The target is carboxymethylenebutenolidase from Marinobacter. Its site is a largely hydrophobic set of strands flanked by helices. In the starting model, a 64-residue minibinder pairs one strand with the target's strands and rests its first helix alongside.

Target sequence: MALIPRRRHSKVCDRLSQSGYDALAPSLFDRLEPGVQLGYSVEDVDKGRDLRSRLDWNDALNDTLASISYLAQSGPVAVVGFCYGGAIAWLAASTPHARMAVCYYGSYIHQFRDQHPQCPVLLHFGALDSIIPLENVEDIRAENTEANPDICIYPDAGHGFNCDLRDSFHGPSAELAWQRTLDFLSQNFTRA

Starting binder: MATREAEEFMDLMIAEQRRVGAEYRRQGLSEAEVAAALARRFAPRLKIMVLDPGQASARRRRQD

Backbone model:
Amino acid sequence: MALIPRRRHSKVCDRLSQSGYDALAPSLFDRLEPGVQLGYSVEDVDKGRDLRSRLDWNDALNDTLASISYLAQSGPVAVVGFCYGGAIAWLAASTPHARMAVCYYGSYIHQFRDQHPQCPVLLHFGALDSIIPLENVEDIRAENTEANPDICIYPDAGHGFNCDLRDSFHGPSAELAWQRTLDFLSQNFTRA
Amino acid sequence: MATREAEEFMDLMIAEQRRVGAEYRRQGLSEAEVAAALARRFAPRLKIMVLDPGQASARRRRQD
Repeated sequence: MALIPRRRHSKVCDRLSQSGYDALAPSLFDRLEPGVQLGYSVEDVDKGRDLRSRLDWNDALNDTLASISYLAQSGPVAVVGFCYGGAIAWLAASTPHARMAVCYYGSYIHQFRDQHPQCPVLLHFGALDSIIPLENVEDIRAENTEANPDICIYPDAGHGFNCDLRDSFHGPSAELAWQRTLDFLSQNFTRA
Repeated sequence: MATREAEEFMDLMIAEQRRVGAEYRRQGLSEAEVAAALARRFAPRLKIMVLDPGQASARRRRQD
């Protein structure tokens, strides 16, 4: 049973619902510009970068944590994030609120690598990602030996390899990462 | 504050549970039977918040 509001549809949410999860996709930029929707034109990429640059990390994190706490009234809450949202998912995992987190090419995780996860975390990175060099991925691993996040590196993938509307899309890597995401969610959701 | 999406999700869940409960009562179930049936149908499921910066990260190009 999917209860997602119609105008906030997400392909990722649809796929998660087909796997038996309750999924929702809050608008990350609503605080700055309510109702904004961005495509992949040069203008929309520039606008997205501008909105991201103006979004306070604490506000984004606190909105996410408040939503997790609100949703937790009806069961455990995981966070799956992409790009900028991947870094927010990492930060949420560093608090006691999230049951688990999955981060796809989280570009700012390196900046926050000293915010150690308190729950299971799965990270997906493309080896060809010019925004997130492999050295940064190794720094993240080295800083988090106790938490030991599960790190997957895709040799033929760049940044945004899961977005099938971008030139960076890489189908084989996207499919493998998705299967690993589903396995991770299932393994870490299993009761006791 | 919780996001509008999270609040709307919970409101929809509550409304759906009320609707289904009313249907069970129309079928003649006792309050105990309704509670048990609702608990089974709406058993807690993993909720997944998808943090996608909109169309720039994971969205198919909109047609037309």

All structures here are predicted, and every outcome is computed from them rather than measured. Each mutant is made from, and compared with, the best design so far, called the incumbent. Residues belong to the binder unless marked as the target's.

## Mutant 1: L51G

Problem: What happens when L51G removes a side chain from the binder's first strand?

Solution: A large predicted loss follows. L51 packs against target P26, L28, V79, G85 and I88 while its backbone pairs with target V80 and F82. With glycine, the binder cannot be placed reliably, probably because it gives up hydrophobic bulk and loosens the strand.

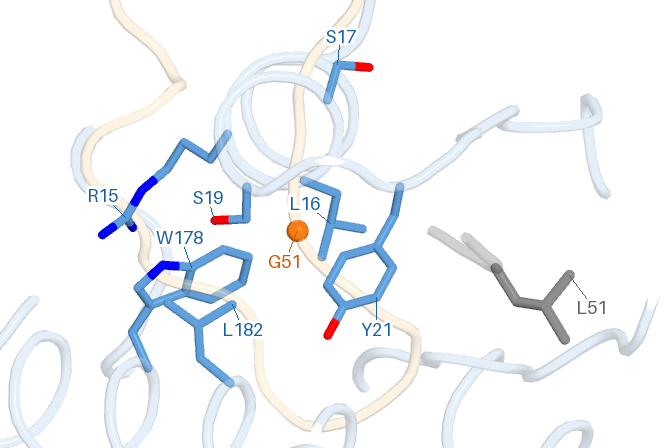
L51G laid onto the earlier pose near target L16, Y21 and W178, with the old side chain gray, the new residue orange and target residues blue. Each close-up shows one of several predicted models, with close polar atoms joined by dashes; the description keeps to bonds found in a majority of the models.

## Mutant 2: L12M+S57K

Problem: How does L12M+S57K, in the first helix and the tail loop, fare?

Solution: The prediction hardly moves. L12 grazes target L3 and P5, and methionine merely grazes target I4. Lysine loses S57's faint touch on target C83. Both positions seem peripheral.

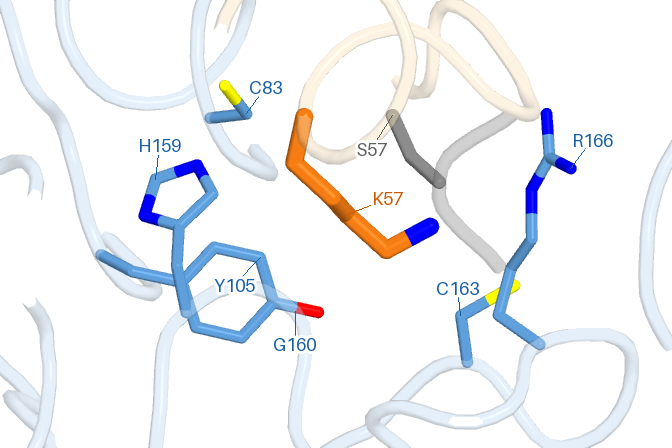
S57K near target C83, Y105 and H159, with the old binder laid onto the new pose.

## Mutant 3: D52M

Problem: Does D52M, removing a charge just past the strand, matter?

Solution: It is a predicted tie. Aspartate and methionine both lie against target F82, suggesting that this contact needs no particular charge. Elsewhere, F9 and M13 leave target L3.

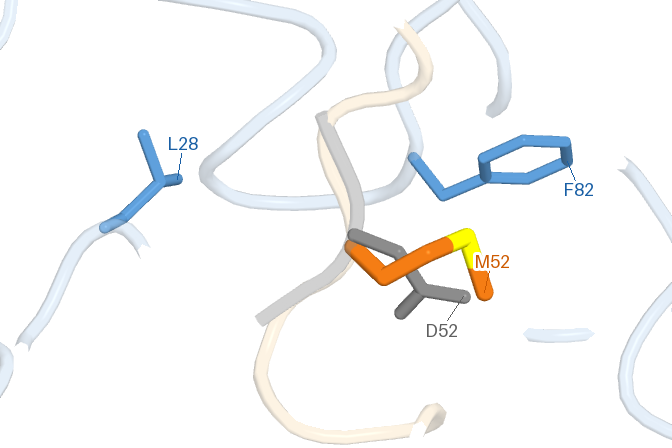
D52M beside target L28 and F82.

## Mutant 4: M49T+L51I

Problem: What comes of two beta-branched side chains in the strand, M49T+L51I?

Solution: The result is a predicted loss. M49 reaches target L24, T64, S67, I68, L71 and V77, and L51 fills the neighbouring pocket. The mutant has no dependable pose. Threonine may be too short and polar, or isoleucine poorly shaped, but their effects cannot be separated.

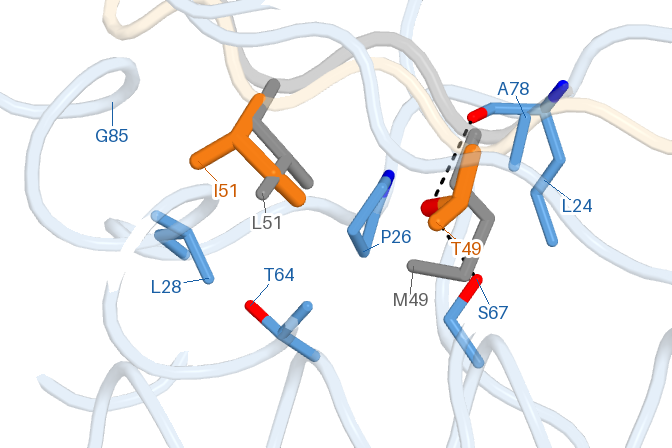
M49T+L51I among target L24, P26, L28, T64 and S67.

## Mutant 5: A43P

Problem: What does A43P do in the loop leading into the strand?

Solution: It brings a predicted gain and replaces the start as incumbent. Neither residue holds a target contact, but nearby R45 gains a backbone hydrogen bond with target S74, and K47 bonds to the backbone of target G75. L46 loses its pairing with target D22. Proline restricts the backbone and may set the loop in a useful shape.

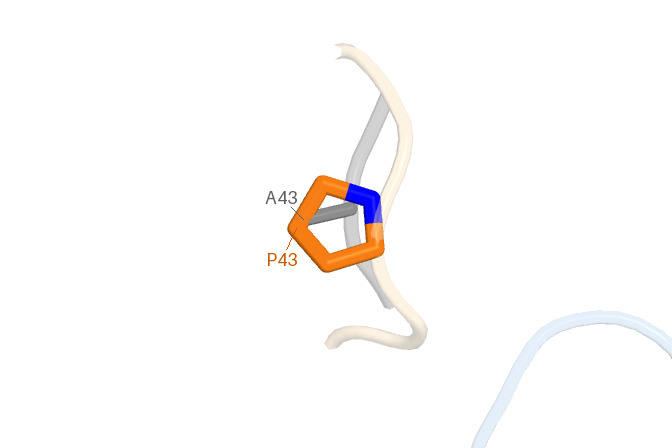
A43P, with no target residue close enough to draw.

## Mutant 6: L51Y+Q55S

Problem: How does L51Y+Q55S, enlarging a strand residue and shortening a loop residue, compare?

Solution: Predicted binding is about level. Tyrosine keeps leucine's contacts and adds a hydrogen bond to target T64, while serine keeps target Y40 but loses target G39. The pocket around position 51 apparently accepts an aromatic ring as well as leucine.

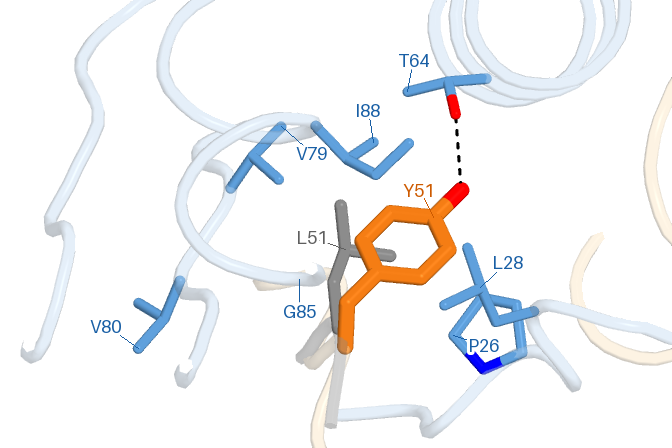
L51Y among target P26, L28, T64, V79 and I88.

## Mutant 7: A56N+R62Y

Problem: What is the effect of A56N+R62Y in the tail?

Solution: Neither gain nor loss is predicted. A56 rests on target F29, whereas asparagine only brushes target R8, H9, Q37 and L38. Position 62 has no lasting contact before or after, so little seems to be at stake.

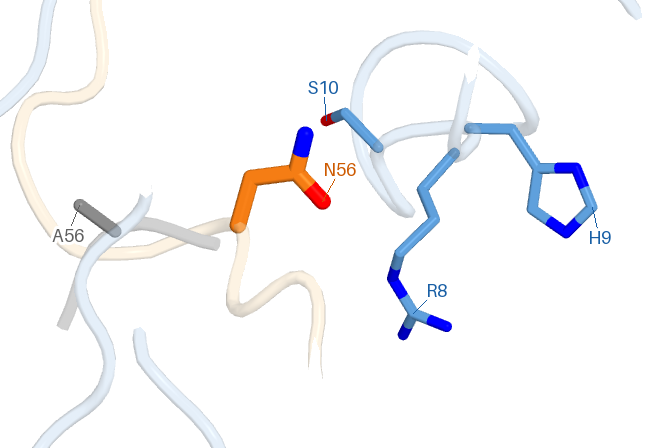
A56N near target R8, H9 and S10, with the old binder laid onto the new pose.

## Mutant 8: V50W+S57M

Problem: What follows when V50W+S57M adds bulk to strand and tail?

Solution: The two designs come out roughly even. Tryptophan keeps valine's contacts with target V12 and A25, loses target C13 and reaches target L16, V80, F82 and W178. Methionine finds target R49 and R52. The pose shifts and I48 leaves target L185, so losses may offset the extra packing.

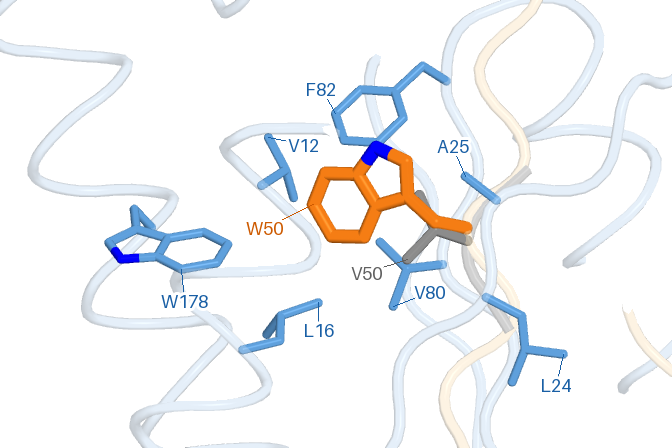
V50W among target V12, L16, F82 and W178.

## Mutant 9: A2P+R61F

Problem: How does A2P+R61F, with a swap near each end of the binder, perform?

Solution: A predicted gain makes it the incumbent. Proline adds target A66 to alanine's contact with target Y70. R61 has no stable partner, but F61 bonds through its backbone to target S17. In the shifted pose, A58 pairs with target A25 and R60 forms a salt bridge with target D14. Docking the tail as a second strand may explain the gain, though neither swap can be credited alone.

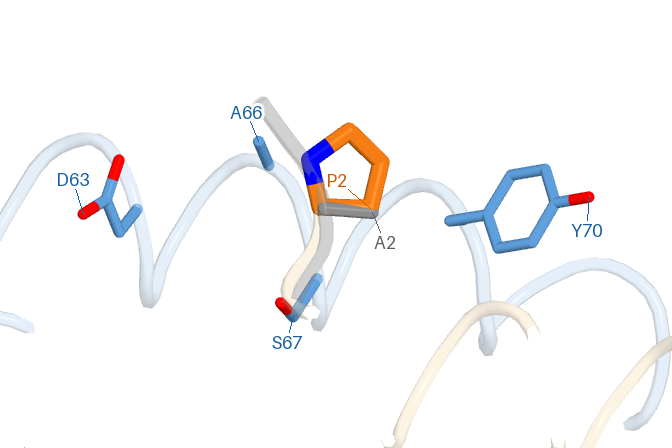
A2P beside target D63, A66, S67 and Y70.

## Mutant 10: K47R

Problem: Does K47R, keeping the charge at the start of the first strand, change anything?

Solution: Predicted binding is essentially unchanged. Arginine retains the bonds to target S74, P76 and A78 and adds a salt bridge with target D22. It gives up target L71, G75 and V77, plausibly an even trade.

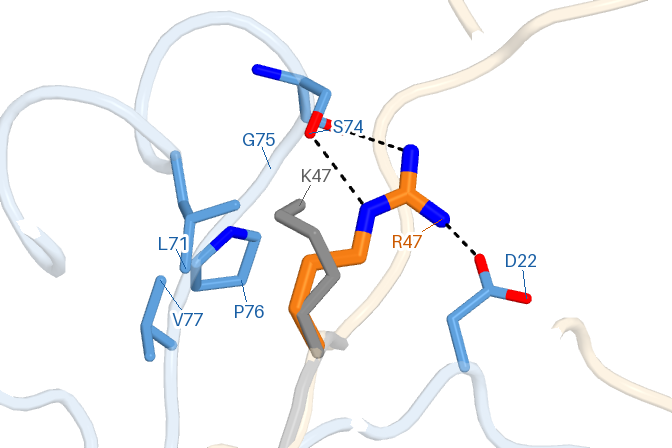
K47R near target D22, L71, S74 and V77.

## Mutant 11: G54I

Problem: What happens when G54I adds a side chain between the two strands?

Solution: This is a predicted loss. Glycine's backbone bond with target L38 disappears, and isoleucine finds no lasting partner. The pose moves, separating A58 from target A25 and R60 from target D14. Glycine probably permits a bend that a branched residue resists.

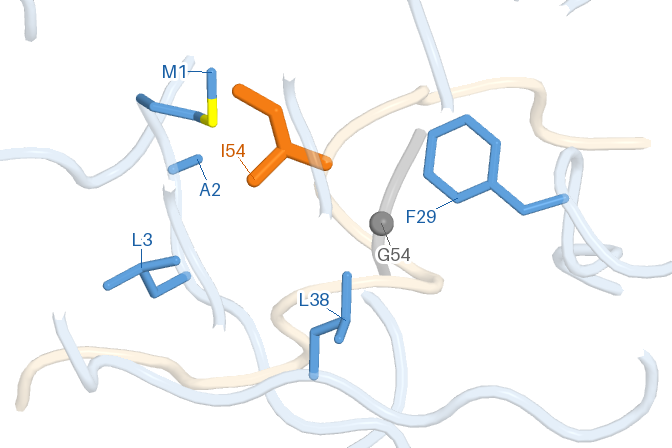
G54I near target L3, F29 and L38.

## Mutant 12: R59V

Problem: How does the second strand respond to R59V?

Solution: The swap yields a predicted gain and is carried forward. Both residues only skim target A23 and L24, and R60 loses contact with target S17, so contacts do not explain the result. Valine's preference for strands may help.

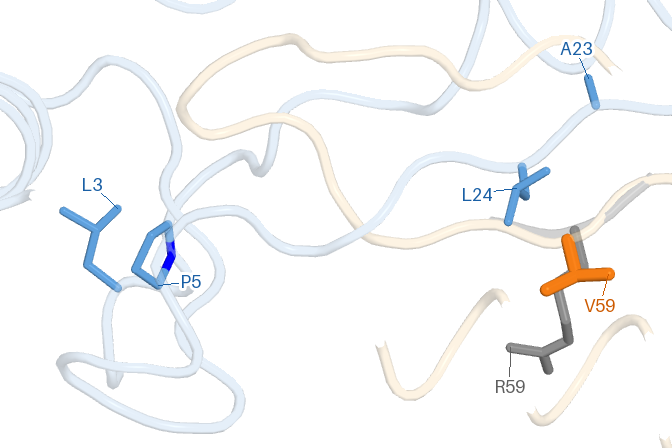
R59V near target L3, P5, A23 and L24.

## Mutant 13: R60I

Problem: What about R60I, one place further along that strand?

Solution: The predicted loss is large. R60 forms a salt bridge with target D14, bonds to target S10, lies on target C13 and pairs with target A23. Isoleucine instead meets target P5 and L24 in a shifted pose that also costs P2 and T3 contacts. Arginine's polar interactions likely anchor the tail.

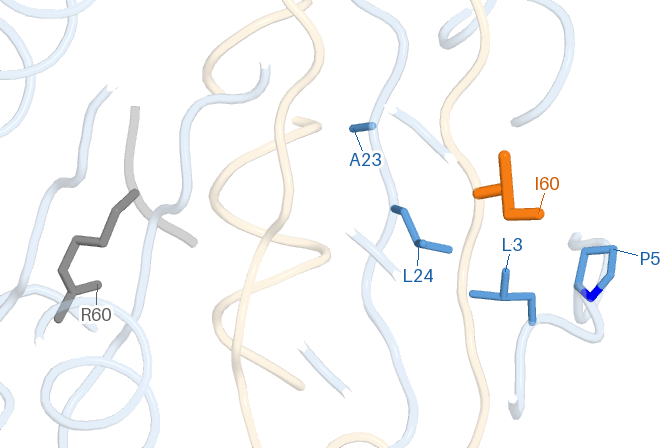
R60I near target P5, A23 and L24, with the old binder laid onto the new pose.

## Mutant 14: V50E+Q55K

Problem: What do the two new charges of V50E+Q55K do?

Solution: Together they cause a large predicted loss. Glutamate bonds to target S10 but sits where valine does, among target V12, C13, A25 and F82. Lysine exchanges Q55's packing on target H9 for a faint touch on target Y40. Burying a charge among nonpolar residues is the likely cost, although that swap is not tested alone.

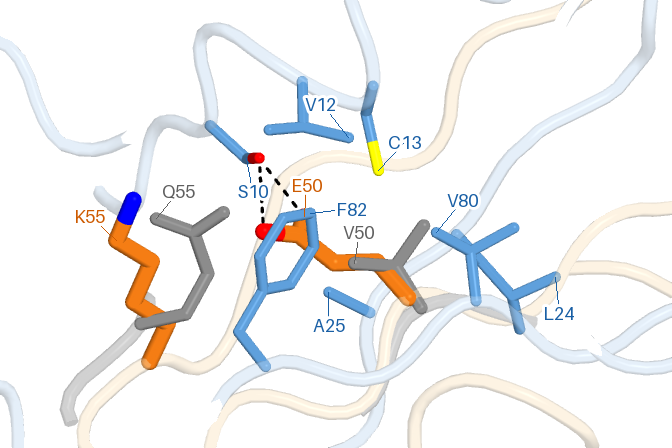
V50E+Q55K with target S10, V12, C13, A25 and F82.

## Mutant 15: P43N

Problem: How does P43N affect the loop before the first strand?

Solution: A loss is predicted. Either residue scarcely reaches target S74, but R45 trades its backbone bond there for a salt bridge with target D22, and L46 leaves target A78. Alanine and asparagine both trail proline, which supports a role for loop shape.

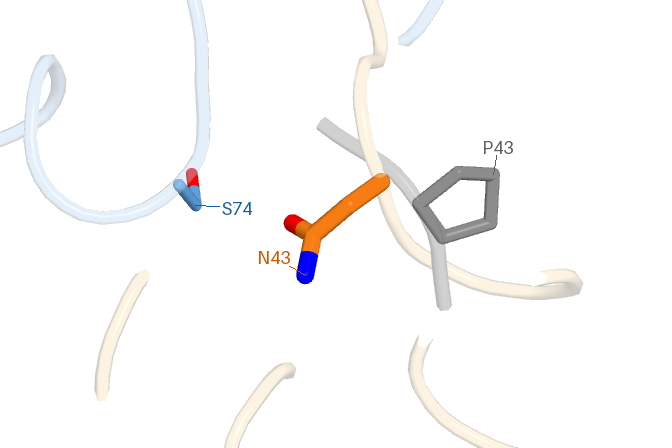
P43N beside target S74.

## Mutant 16: E7I+M13L

Problem: What results from E7I+M13L in the first helix?

Solution: The pair gives a predicted gain and joins the incumbent. Isoleucine lies against target Y70, as glutamate does, while position 13 moves its glancing contact from target D22 to target S74. A nonpolar neighbour may suit the tyrosine ring better, but either swap could be responsible.

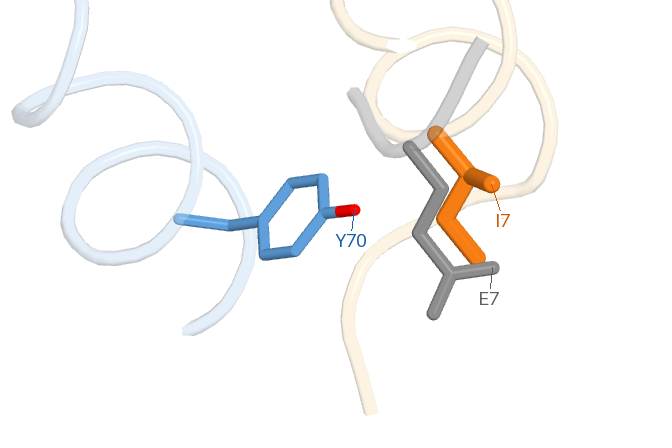
E7I beside target Y70.

## Mutant 17: V59E

Problem: What happens when V59E puts an acid in the second strand?

Solution: It produces a large predicted loss. Valine's light contact with target A23 and L24 gives way to equally light contact with target I131, H159 and S168, and A58 leaves target C13 as the pose shifts. Both charged residues tried here trail valine, perhaps because they hold the strand in place less well.

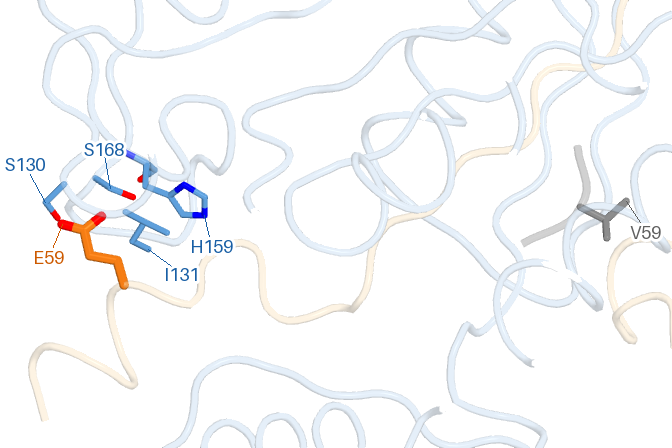
V59E near target I131, H159 and S168, with the old binder laid onto the new pose.

## Mutant 18: I48W+A58V

Problem: How does I48W+A58V, enlarging one residue in each strand, turn out?

Solution: The mutant suffers a large predicted loss. I48 fits among target L16, Y21, V80 and L185, and A58 sits against target C13. After the swaps, no trustworthy pose emerges. Crowding at either position is a plausible cause.

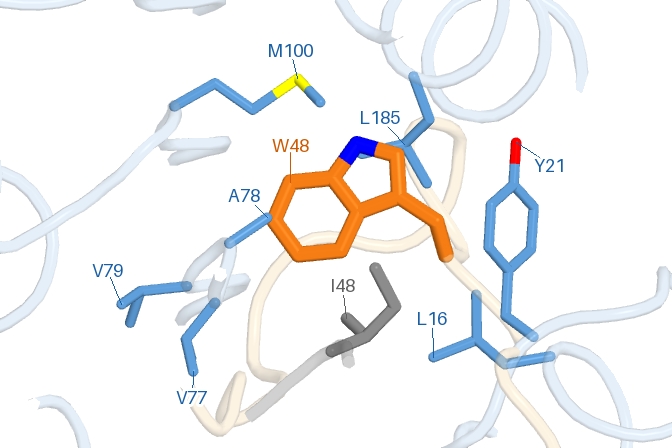
I48W laid onto the earlier pose among target L16, Y21 and L185.

## What the target wants

The best design carries A2P+E7I+M13L+A43P+R59V+R61F, with a large predicted gain over the start and a confidently modelled interface.

Final binder: MPTREAIEFMDLLIAEQRRVGAEYRRQGLSEAEVAAALARRFPPRLKIMVLDPGQASAVRFRQD

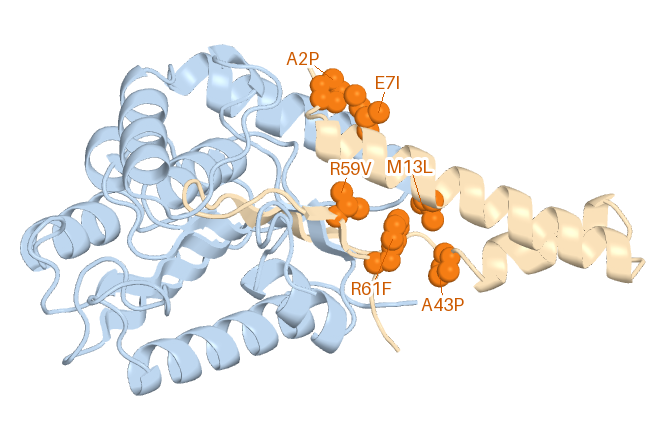
The final complex, with the target pale blue, the binder pale orange and side chains that differ from the start as orange spheres.

The predictions favor a core at binder positions 46 to 51, whose backbone pairs with two target strands while its mostly hydrophobic side chains fill the surrounding pockets. Position 47 accepts lysine or arginine, 50 valine or tryptophan, and 51 leucine or tyrosine. L46, I48 and M49 pack extensively and are best retained.

Around that core, they favor proline at 43, glycine at 54 and valine at 59, probably for backbone shape, and arginine at 60 to meet target D14. In the best design, nonpolar residues in and just before the first helix cover target Y70 and L71.

They disfavor glycine at 51, isoleucine at 54 or 60, and charge at 59, especially glutamate. Paired swaps also warn, less specifically, against an acid at 50, beta-branching at 49 and 51, and added bulk at 48 and 58.